# Side-chain swaps in a minibinder against a Bacteroidales acyltransferase

The target is an acyltransferase from Bacteroidales, or possibly one domain of it: MAISPAKIHLFNLFVKICPPSRCNGLKVRLLRWAGVKVGEGVSIFSPKILGQFDFTIGDNCWIGHEALIFGAAGSKIEMKPYSKISSRAIVVTGDHDYGIQYDNIAGPGRCADITIGKGACVGAQAMVCPGKTIGEKAHVAAYSVVTHDVPPFVRVAGVPAKIIKEFK

The starting binder is a minibinder of 73 residues: GLIELIQKADELYDMMAQLMMRREVIEDQMDDDPDPEEGKRRQREIMKEFYRLEDEHAITIKEVFAEIERQLQ

Computed backbone of the complex, before any changes:
Amino acid sequence: MAISPAKIHLFNLFVKICPPSRCNGLKVRLLRWAGVKVGEGVSIFSPKILGQFDFTIGDNCWIGHEALIFGAAGSKIEMKPYSKISSRAIVVTGDHDYGIQYDNIAGPGRCADITIGKGACVGAQAMVCPGKTIGEKAHVAAYSVVTHDVPPFVRVAGVPAKIIKEFK
Amino acid sequence: GLIELIQKADELYDMMAQLMMRREVIEDQMDDDPDPEEGKRRQREIMKEFYRLEDEHAITIKEVFAEIERQLQ
């Protein structure tokens, strides 16, 4: 179920020579070949995908130009249908146990899964921290850093991201 | 030369990313705008430039491969 590191590296190289909005069919085929579960009707610009993790892209999802999707080994990133990871957004599941007792304050590695809910949008250059759920049709505004789960039907913004609007 | 062509391709990718980020900021601003026509116009201009840069990138990549071919002769 996890991504093949060698195959996903070839995908990353291929997208660097494509026009970002083109070659979608071959991009999807390469992603599936690398072990990514990819639904129908997806739009793949030119993301960089790193790590050996379980990655699912639901139907009608969008992954923007130079989005960075970085999964620690053993973790999962799931994009529910119609969800979007926008240009240069960062989605990362890897973390550390932080403490002054370790040689570096960033101690042993750990990971936590991320889910991007149905119809949710992670805005341009936003970051989703490890272990966070972005609720259905939630909007993470551009340049925000999500440090807590985002309820459905809200817009969050800022560093750390906070609810700034509730959609009806 | 070859190095300059590769650098140009990287620069074009960065420029395209910046355009997409600007487009999305405008999209966010229009959500609260009662008359979003200026925002829509700006987005259309951004997309024109994005596609122009895509074409320039494609040409630059072709030039990279042509230069490699020339140096191998």

The site consists mostly of loops. At one end, the target's Val15 to Arg22 run from a helix into a loop containing Pro19, Pro20 and Ser21. The middle presents His65, Glu66 and the stretch from Lys84 to Arg88. At the other end lie His139 and the strand residues Arg155 and Lys165. The binder's first helix spans the site, while its second meets the region around the prolines.

All structures and outcomes described here are computed, so they are plausible predictions that no measurement has verified. Each design is made from, and compared with, the best one so far, called the template.

## Y13Q + D55E

Against the target, the Y13Q + D55E form is predicted to perform on a par with the template. On the binder's first helix, Tyr13 hydrogen-bonds to the backbone of target Val15 and Cys18 and rests against Lys16, Pro20, Ser46, His65 and Glu66. Glutamine gives up these contacts but forms hydrogen bonds to His65 and the Lys16 backbone, which may compensate. On the second helix, Glu55 preserves the salt bridge that Asp55 makes with target Arg22. Neither swap is kept.

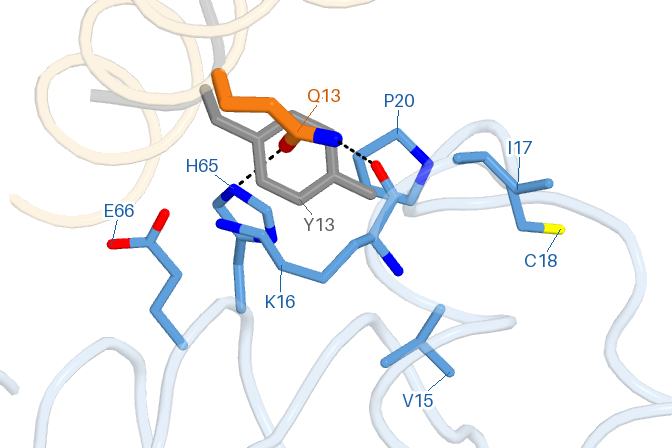
Y13Q near target Val15, Lys16, Cys18, Pro20 and His65, with the old side chain in gray, the new one in orange and target residues in blue. Throughout, dashed lines are the polar contacts of just the one model drawn; some don't hold up in repeat predictions, and the text doesn't count them.

## D10E

Relative to the template, D10E is expected to bind about the same. Binder Asp10, on the first helix, only grazes target Lys16, and the longer glutamate finds no lasting partner. Keeping the charge at so peripheral a position seems to change little, and the template stays as it is.

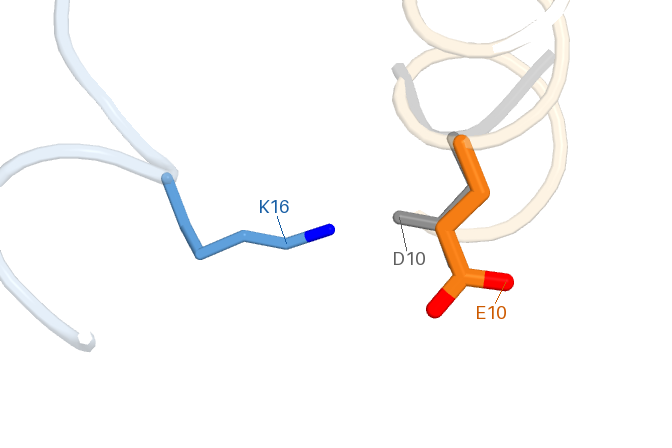
D10E shown with target Lys16.

## D10L + E54K

Swap in D10L + E54K and the predicted binding ends up far weaker. Binder Glu54, on the second helix, lies against target Pro19 and Pro20, hydrogen-bonds to the backbone and side chain of Ser21, and forms a salt bridge with Arg22. Lysine cannot accept those hydrogen bonds and would bring a positive charge toward the arginine.

That makes E54K the likelier cause, but the leucine at position 10 may contribute. The variant cannot be placed reliably on the target, so its contacts are unknown. Both swaps are dropped.

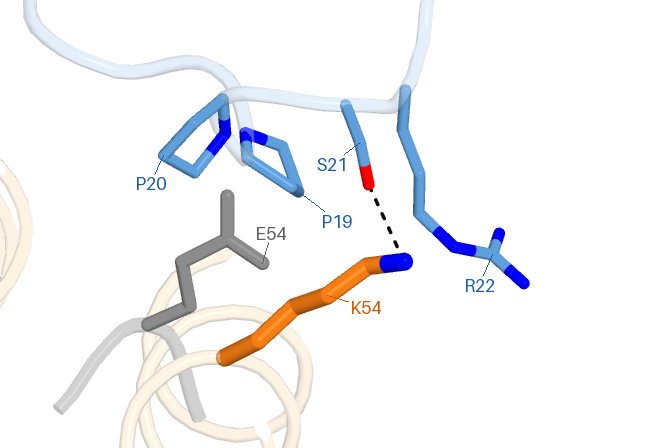
E54K beside target Pro19, Pro20, Ser21 and Arg22.

## D28Y

With D28Y, modelled binding holds steady. Binder Asp28, on the first helix, hydrogen-bonds to target His139, whereas tyrosine leans on target Ala141. A polar contact appears to be traded for a nonpolar one of similar worth. The template retains aspartate.

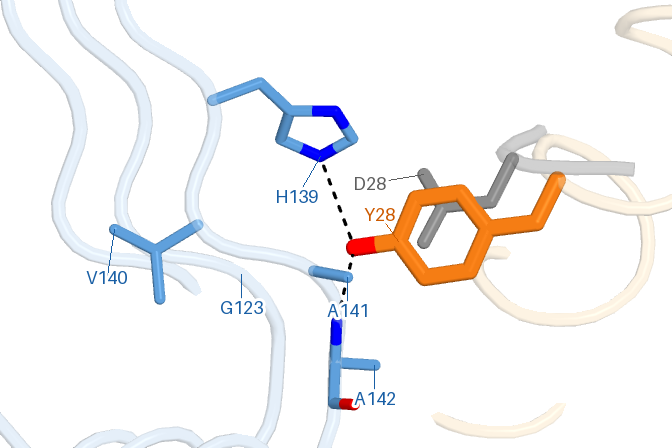
D28Y with target His139, Ala141 and Ala142.

## D10Q + E54M

D10Q + E54M is predicted to leave the binder holding the target far less tightly. Again no dependable bound arrangement emerges. Methionine brings no positive charge toward target Arg22, so repulsion alone cannot explain both results at binder position 54. The shared loss of the carboxylate that engages target Ser21 and Arg22 is a simpler inference, although position 10 changes in both designs too. The template is unchanged.

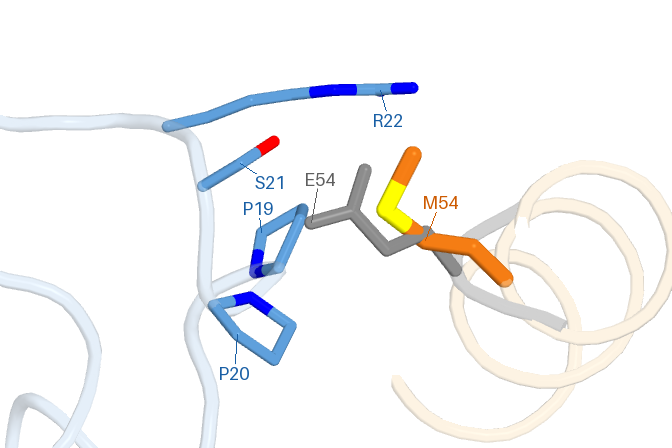
E54M, with the variant laid onto the earlier design's pose, beside target Pro19, Pro20, Ser21 and Arg22.

## Y13M

Against the target, the Y13M form is computed to perform better than the template. Methionine keeps the tyrosine's packing against target Lys16, Pro20 and His65, and its backbone still hydrogen-bonds to His65. It loses the bonds to target Val15 and Cys18 and the contacts with Ser46 and Glu66.

Those losses do not explain a gain. Perhaps a flexible, nonpolar chain fits this surface more comfortably than a rigid ring, while supplying packing that glutamine lacks. Y13M enters the template.

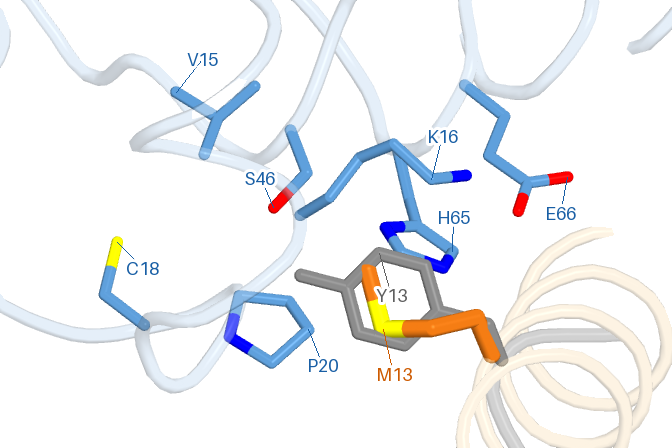
Y13M among target Val15, Lys16, Cys18, Pro20, Ser46, His65 and Glu66.

## D31L

Relative to the template, D31L is expected to bind better. Binder Asp31, late in the first helix, forms salt bridges with target Arg155 and Lys165. Leucine instead settles against His139 and Arg155. Exposed salt bridges often yield little because water solvates the separate charges well, so covering this surface with a nonpolar group may be worth more.

The rest of the helix also adjusts. Binder Met20 gains contact with target Phe45, and binder Met21 with target Ser87. Less favorably, binder Glu24 loses its hydrogen bond to target Ser86, and binder Arg23 nears the like charge of target Lys84. D31L is carried forward alongside Y13M.

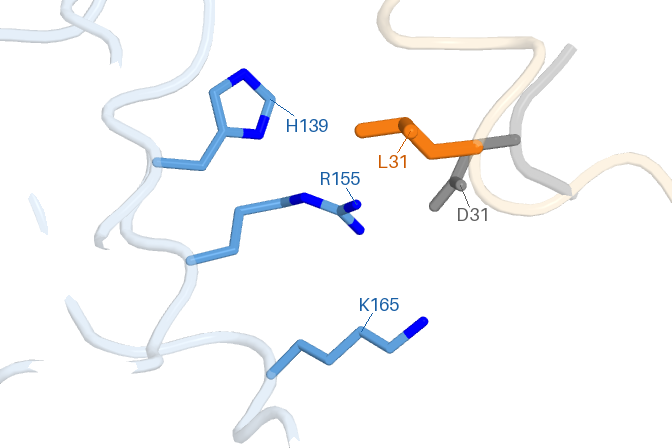
D31L with target His139, Arg155 and Lys165.

## A17S

Swap in A17S and the design ends up a far weaker binder in the prediction. Binder Ala17, midway along the first helix, sits against target Arg88. Serine hydrogen-bonds to target His65 and Glu66 and presses on the latter. Elsewhere, binder Phe50 gains packing with target Pro20, while binder Glu54 loses packing with target Ser21.

New hydrogen bonds need not be a net gain. A hydroxyl must shed water to enter an interface, and here the bonds may fail to repay that cost. Alanine stays.

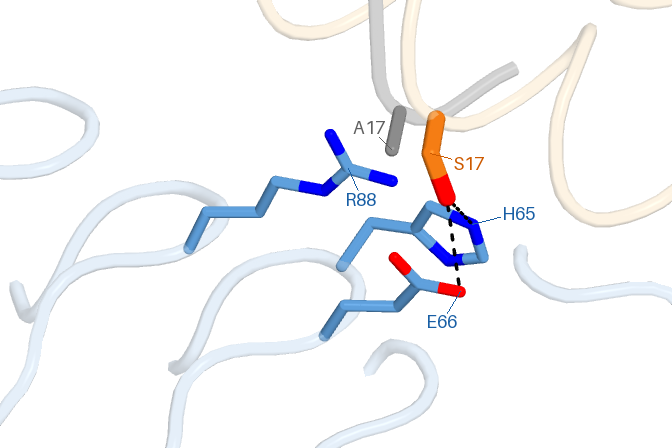
A17S with target His65, Glu66 and Arg88.

## Q18W

With Q18W, predicted binding weakens. Binder Gln18, on the first helix, only brushes target Arg88, and tryptophan makes similarly faint contact with target Tyr143. Meanwhile binder Asp14 comes close to the like-charged target Glu66, and binder Met21 and Glu54 lose packing against target Ser87 and Ser21, respectively. The large ring seems to disturb the fit without burying much surface, and it is not adopted.

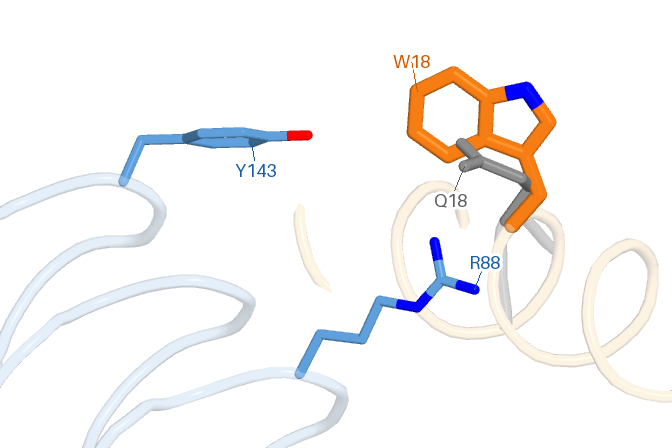
Q18W with target Arg88 and Tyr143.

## A17T

A17T is expected to leave the binder holding the target far less tightly. Threonine hydrogen-bonds to target His65 and Glu66 and lies against both, as well as Arg88. Binder Met21 and Phe50 gain contact with target Tyr143 and Pro20, respectively. However, the backbone bond from binder Met13 to target His65 disappears, as does the salt bridge from binder Asp14 to target Arg88.

Together, serine and threonine suggest that this spot has little tolerance for added bulk or polarity. Both also favor a helix less than alanine, which the template retains.

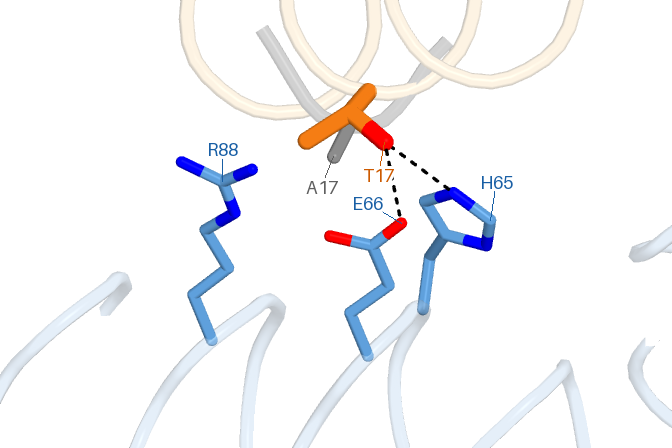
A17T with target His65, Glu66 and Arg88.

## M20T + M21V

Against the target, the M20T + M21V form is modelled as performing better than the template. On the first helix, binder Met20 touches target Phe45, whereas Thr20 hydrogen-bonds to target Ser87. Binder Val21 keeps the methionine's contacts with target Ser87, Arg88, Ala124 and Gln125. Binder Ala17 also gains packing with target Glu66, while binder Glu54 loses packing with target Ser21.

The gain could come from the new hydrogen bond, from valine covering the same residues with less flexibility to lose, or from both. Neither swap is tested alone, and they join the template together.

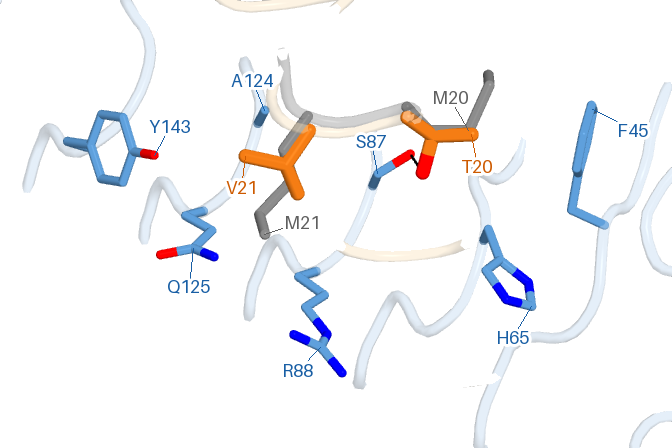
M20T + M21V near target Phe45, Ser87, Arg88, Ala124 and Gln125.

## E24N

Relative to the template, E24N is predicted to bind worse. Binder Glu24, on the first helix, lies along target Ser86, Ser87 and Ala124 and hydrogen-bonds to the backbone and side chain of Ser87. Asparagine retains only the Ala124 contact. Shorter and uncharged, it apparently cannot reproduce the glutamate's hold on this loop, and the swap is dropped.

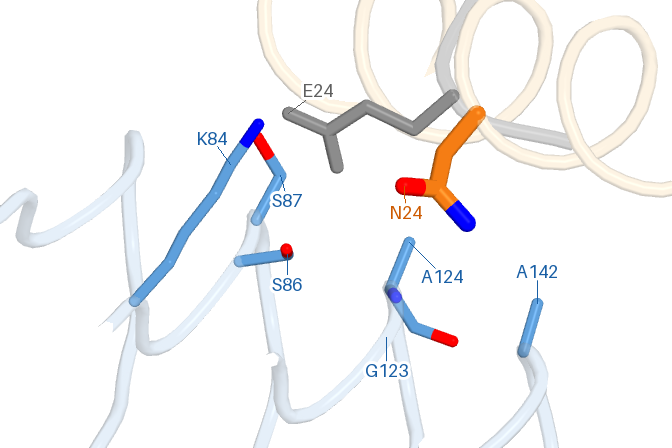
E24N near target Lys84, Ser86, Ser87 and Ala124.

## A17V + E54K

Swap in A17V + E54K and computed binding ends up far weaker. In the template, binder Ala17 fits against target Glu66 and Arg88, while binder Glu54 rests on target Pro19 and Pro20 and hydrogen-bonds to Ser21. The variant has no trustworthy placement from which to read new contacts. Valine may crowd the middle of the site, and lysine removes the acceptor for Ser21, but their effects cannot be separated. Neither is kept.

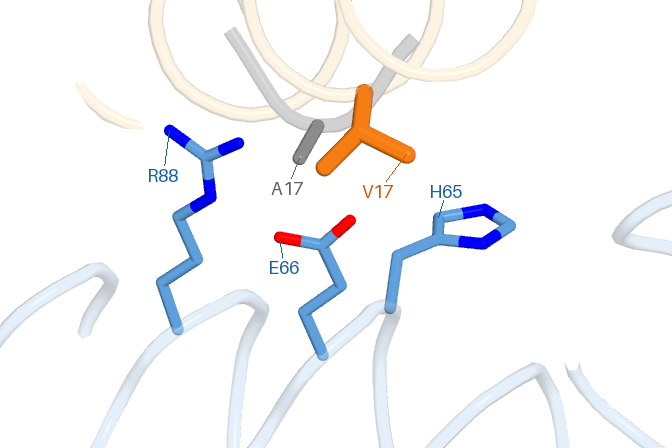
A17V with target His65, Glu66 and Arg88.

## D28E

With D28E, predicted binding holds steady. In the current template, binder Asp28 hydrogen-bonds to target His139 and the backbone of Ala142. Glutamate keeps the Ala142 bond and exchanges the other for packing against His139 and Ala141, while binder Leu31 loses contact with target Arg155. As with tyrosine here, the changes seem to balance, and aspartate remains.

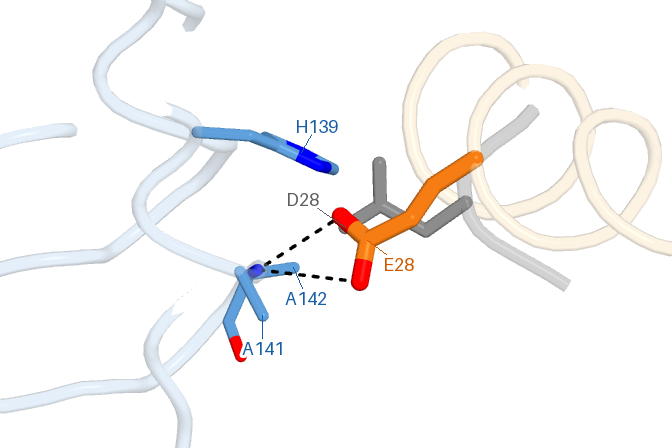
D28E with target His139, Ala141 and Ala142.

## Y51F + E54G

Y51F + E54G is expected to leave the binder attached far less tightly. On the second helix, binder Tyr51 scarcely reaches target Ser21, and Phe51 makes no persistent contact. Gly54 loses all of the glutamate's interactions with target Pro19, Pro20 and Ser21. Target His65 parts from binder Met13 and instead meets binder Thr20 and Phe50, and binder Glu24 loses packing with target Ser87.

Removing the glutamate is the more plausible cause, and glycine may also loosen the helix, though a contribution from Y51F cannot be excluded. The template stands.

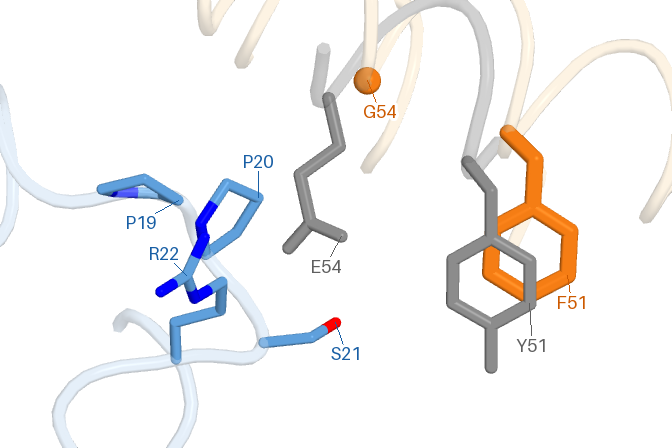
Y51F + E54G beside target Pro19, Pro20, Ser21 and Arg22.

## Y13M + M20T + M21V + D31L

The best design overall carries Y13M + M20T + M21V + D31L. It is predicted to bind far better than the starting binder, and its interface is modelled with confidence.

Its sequence is: GLIELIQKADELMDMMAQLTVRREVIEDQMLDDPDPEEGKRRQREIMKEFYRLEDEHAITIKEVFAEIERQLQ

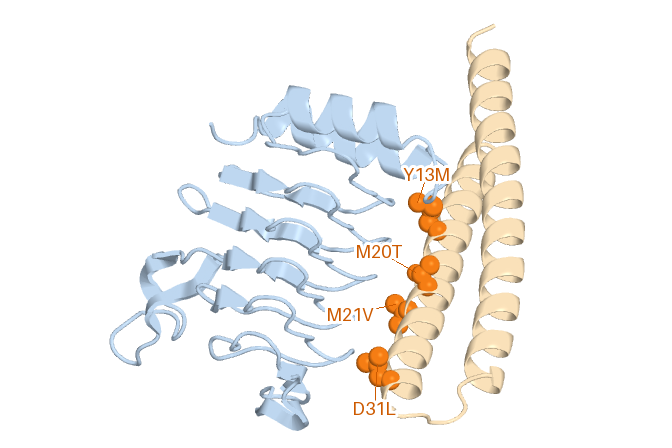
The whole final complex, with the target in pale blue, the binder in pale orange and the side chains that differ from the start as orange spheres.

## What the target asks of a binder

Along the binder's first helix, the predictions favor a flexible nonpolar side chain at position 13, against target Lys16, Pro20 and His65, and a small alanine at 17, against target Glu66 and Arg88. They favor threonine at 20 paired with valine at 21, and a glutamate at 24 long enough to hydrogen-bond to target Ser87. Leucine is preferred to aspartate at 31, while binder Asp14 and Asp32, neither of them varied, supply salt bridges. Position 28 is permissive, with tyrosine and glutamate each matching aspartate.

On the second helix, the predictions favor keeping Glu54 against the target's Pro19 to Ser21 loop. Every design that replaces it fares far worse, although each also carries another swap. Binder Phe50 adds packing at that loop, and binder His57, Ile61 and Phe65 gather around target Ile17, but their worth is untested.

The changes to avoid, as far as the predictions go, are serine or threonine at binder position 17, tryptophan at 18, the shorter, neutral asparagine at 24 and, by inference, loss of the carboxylate at 54.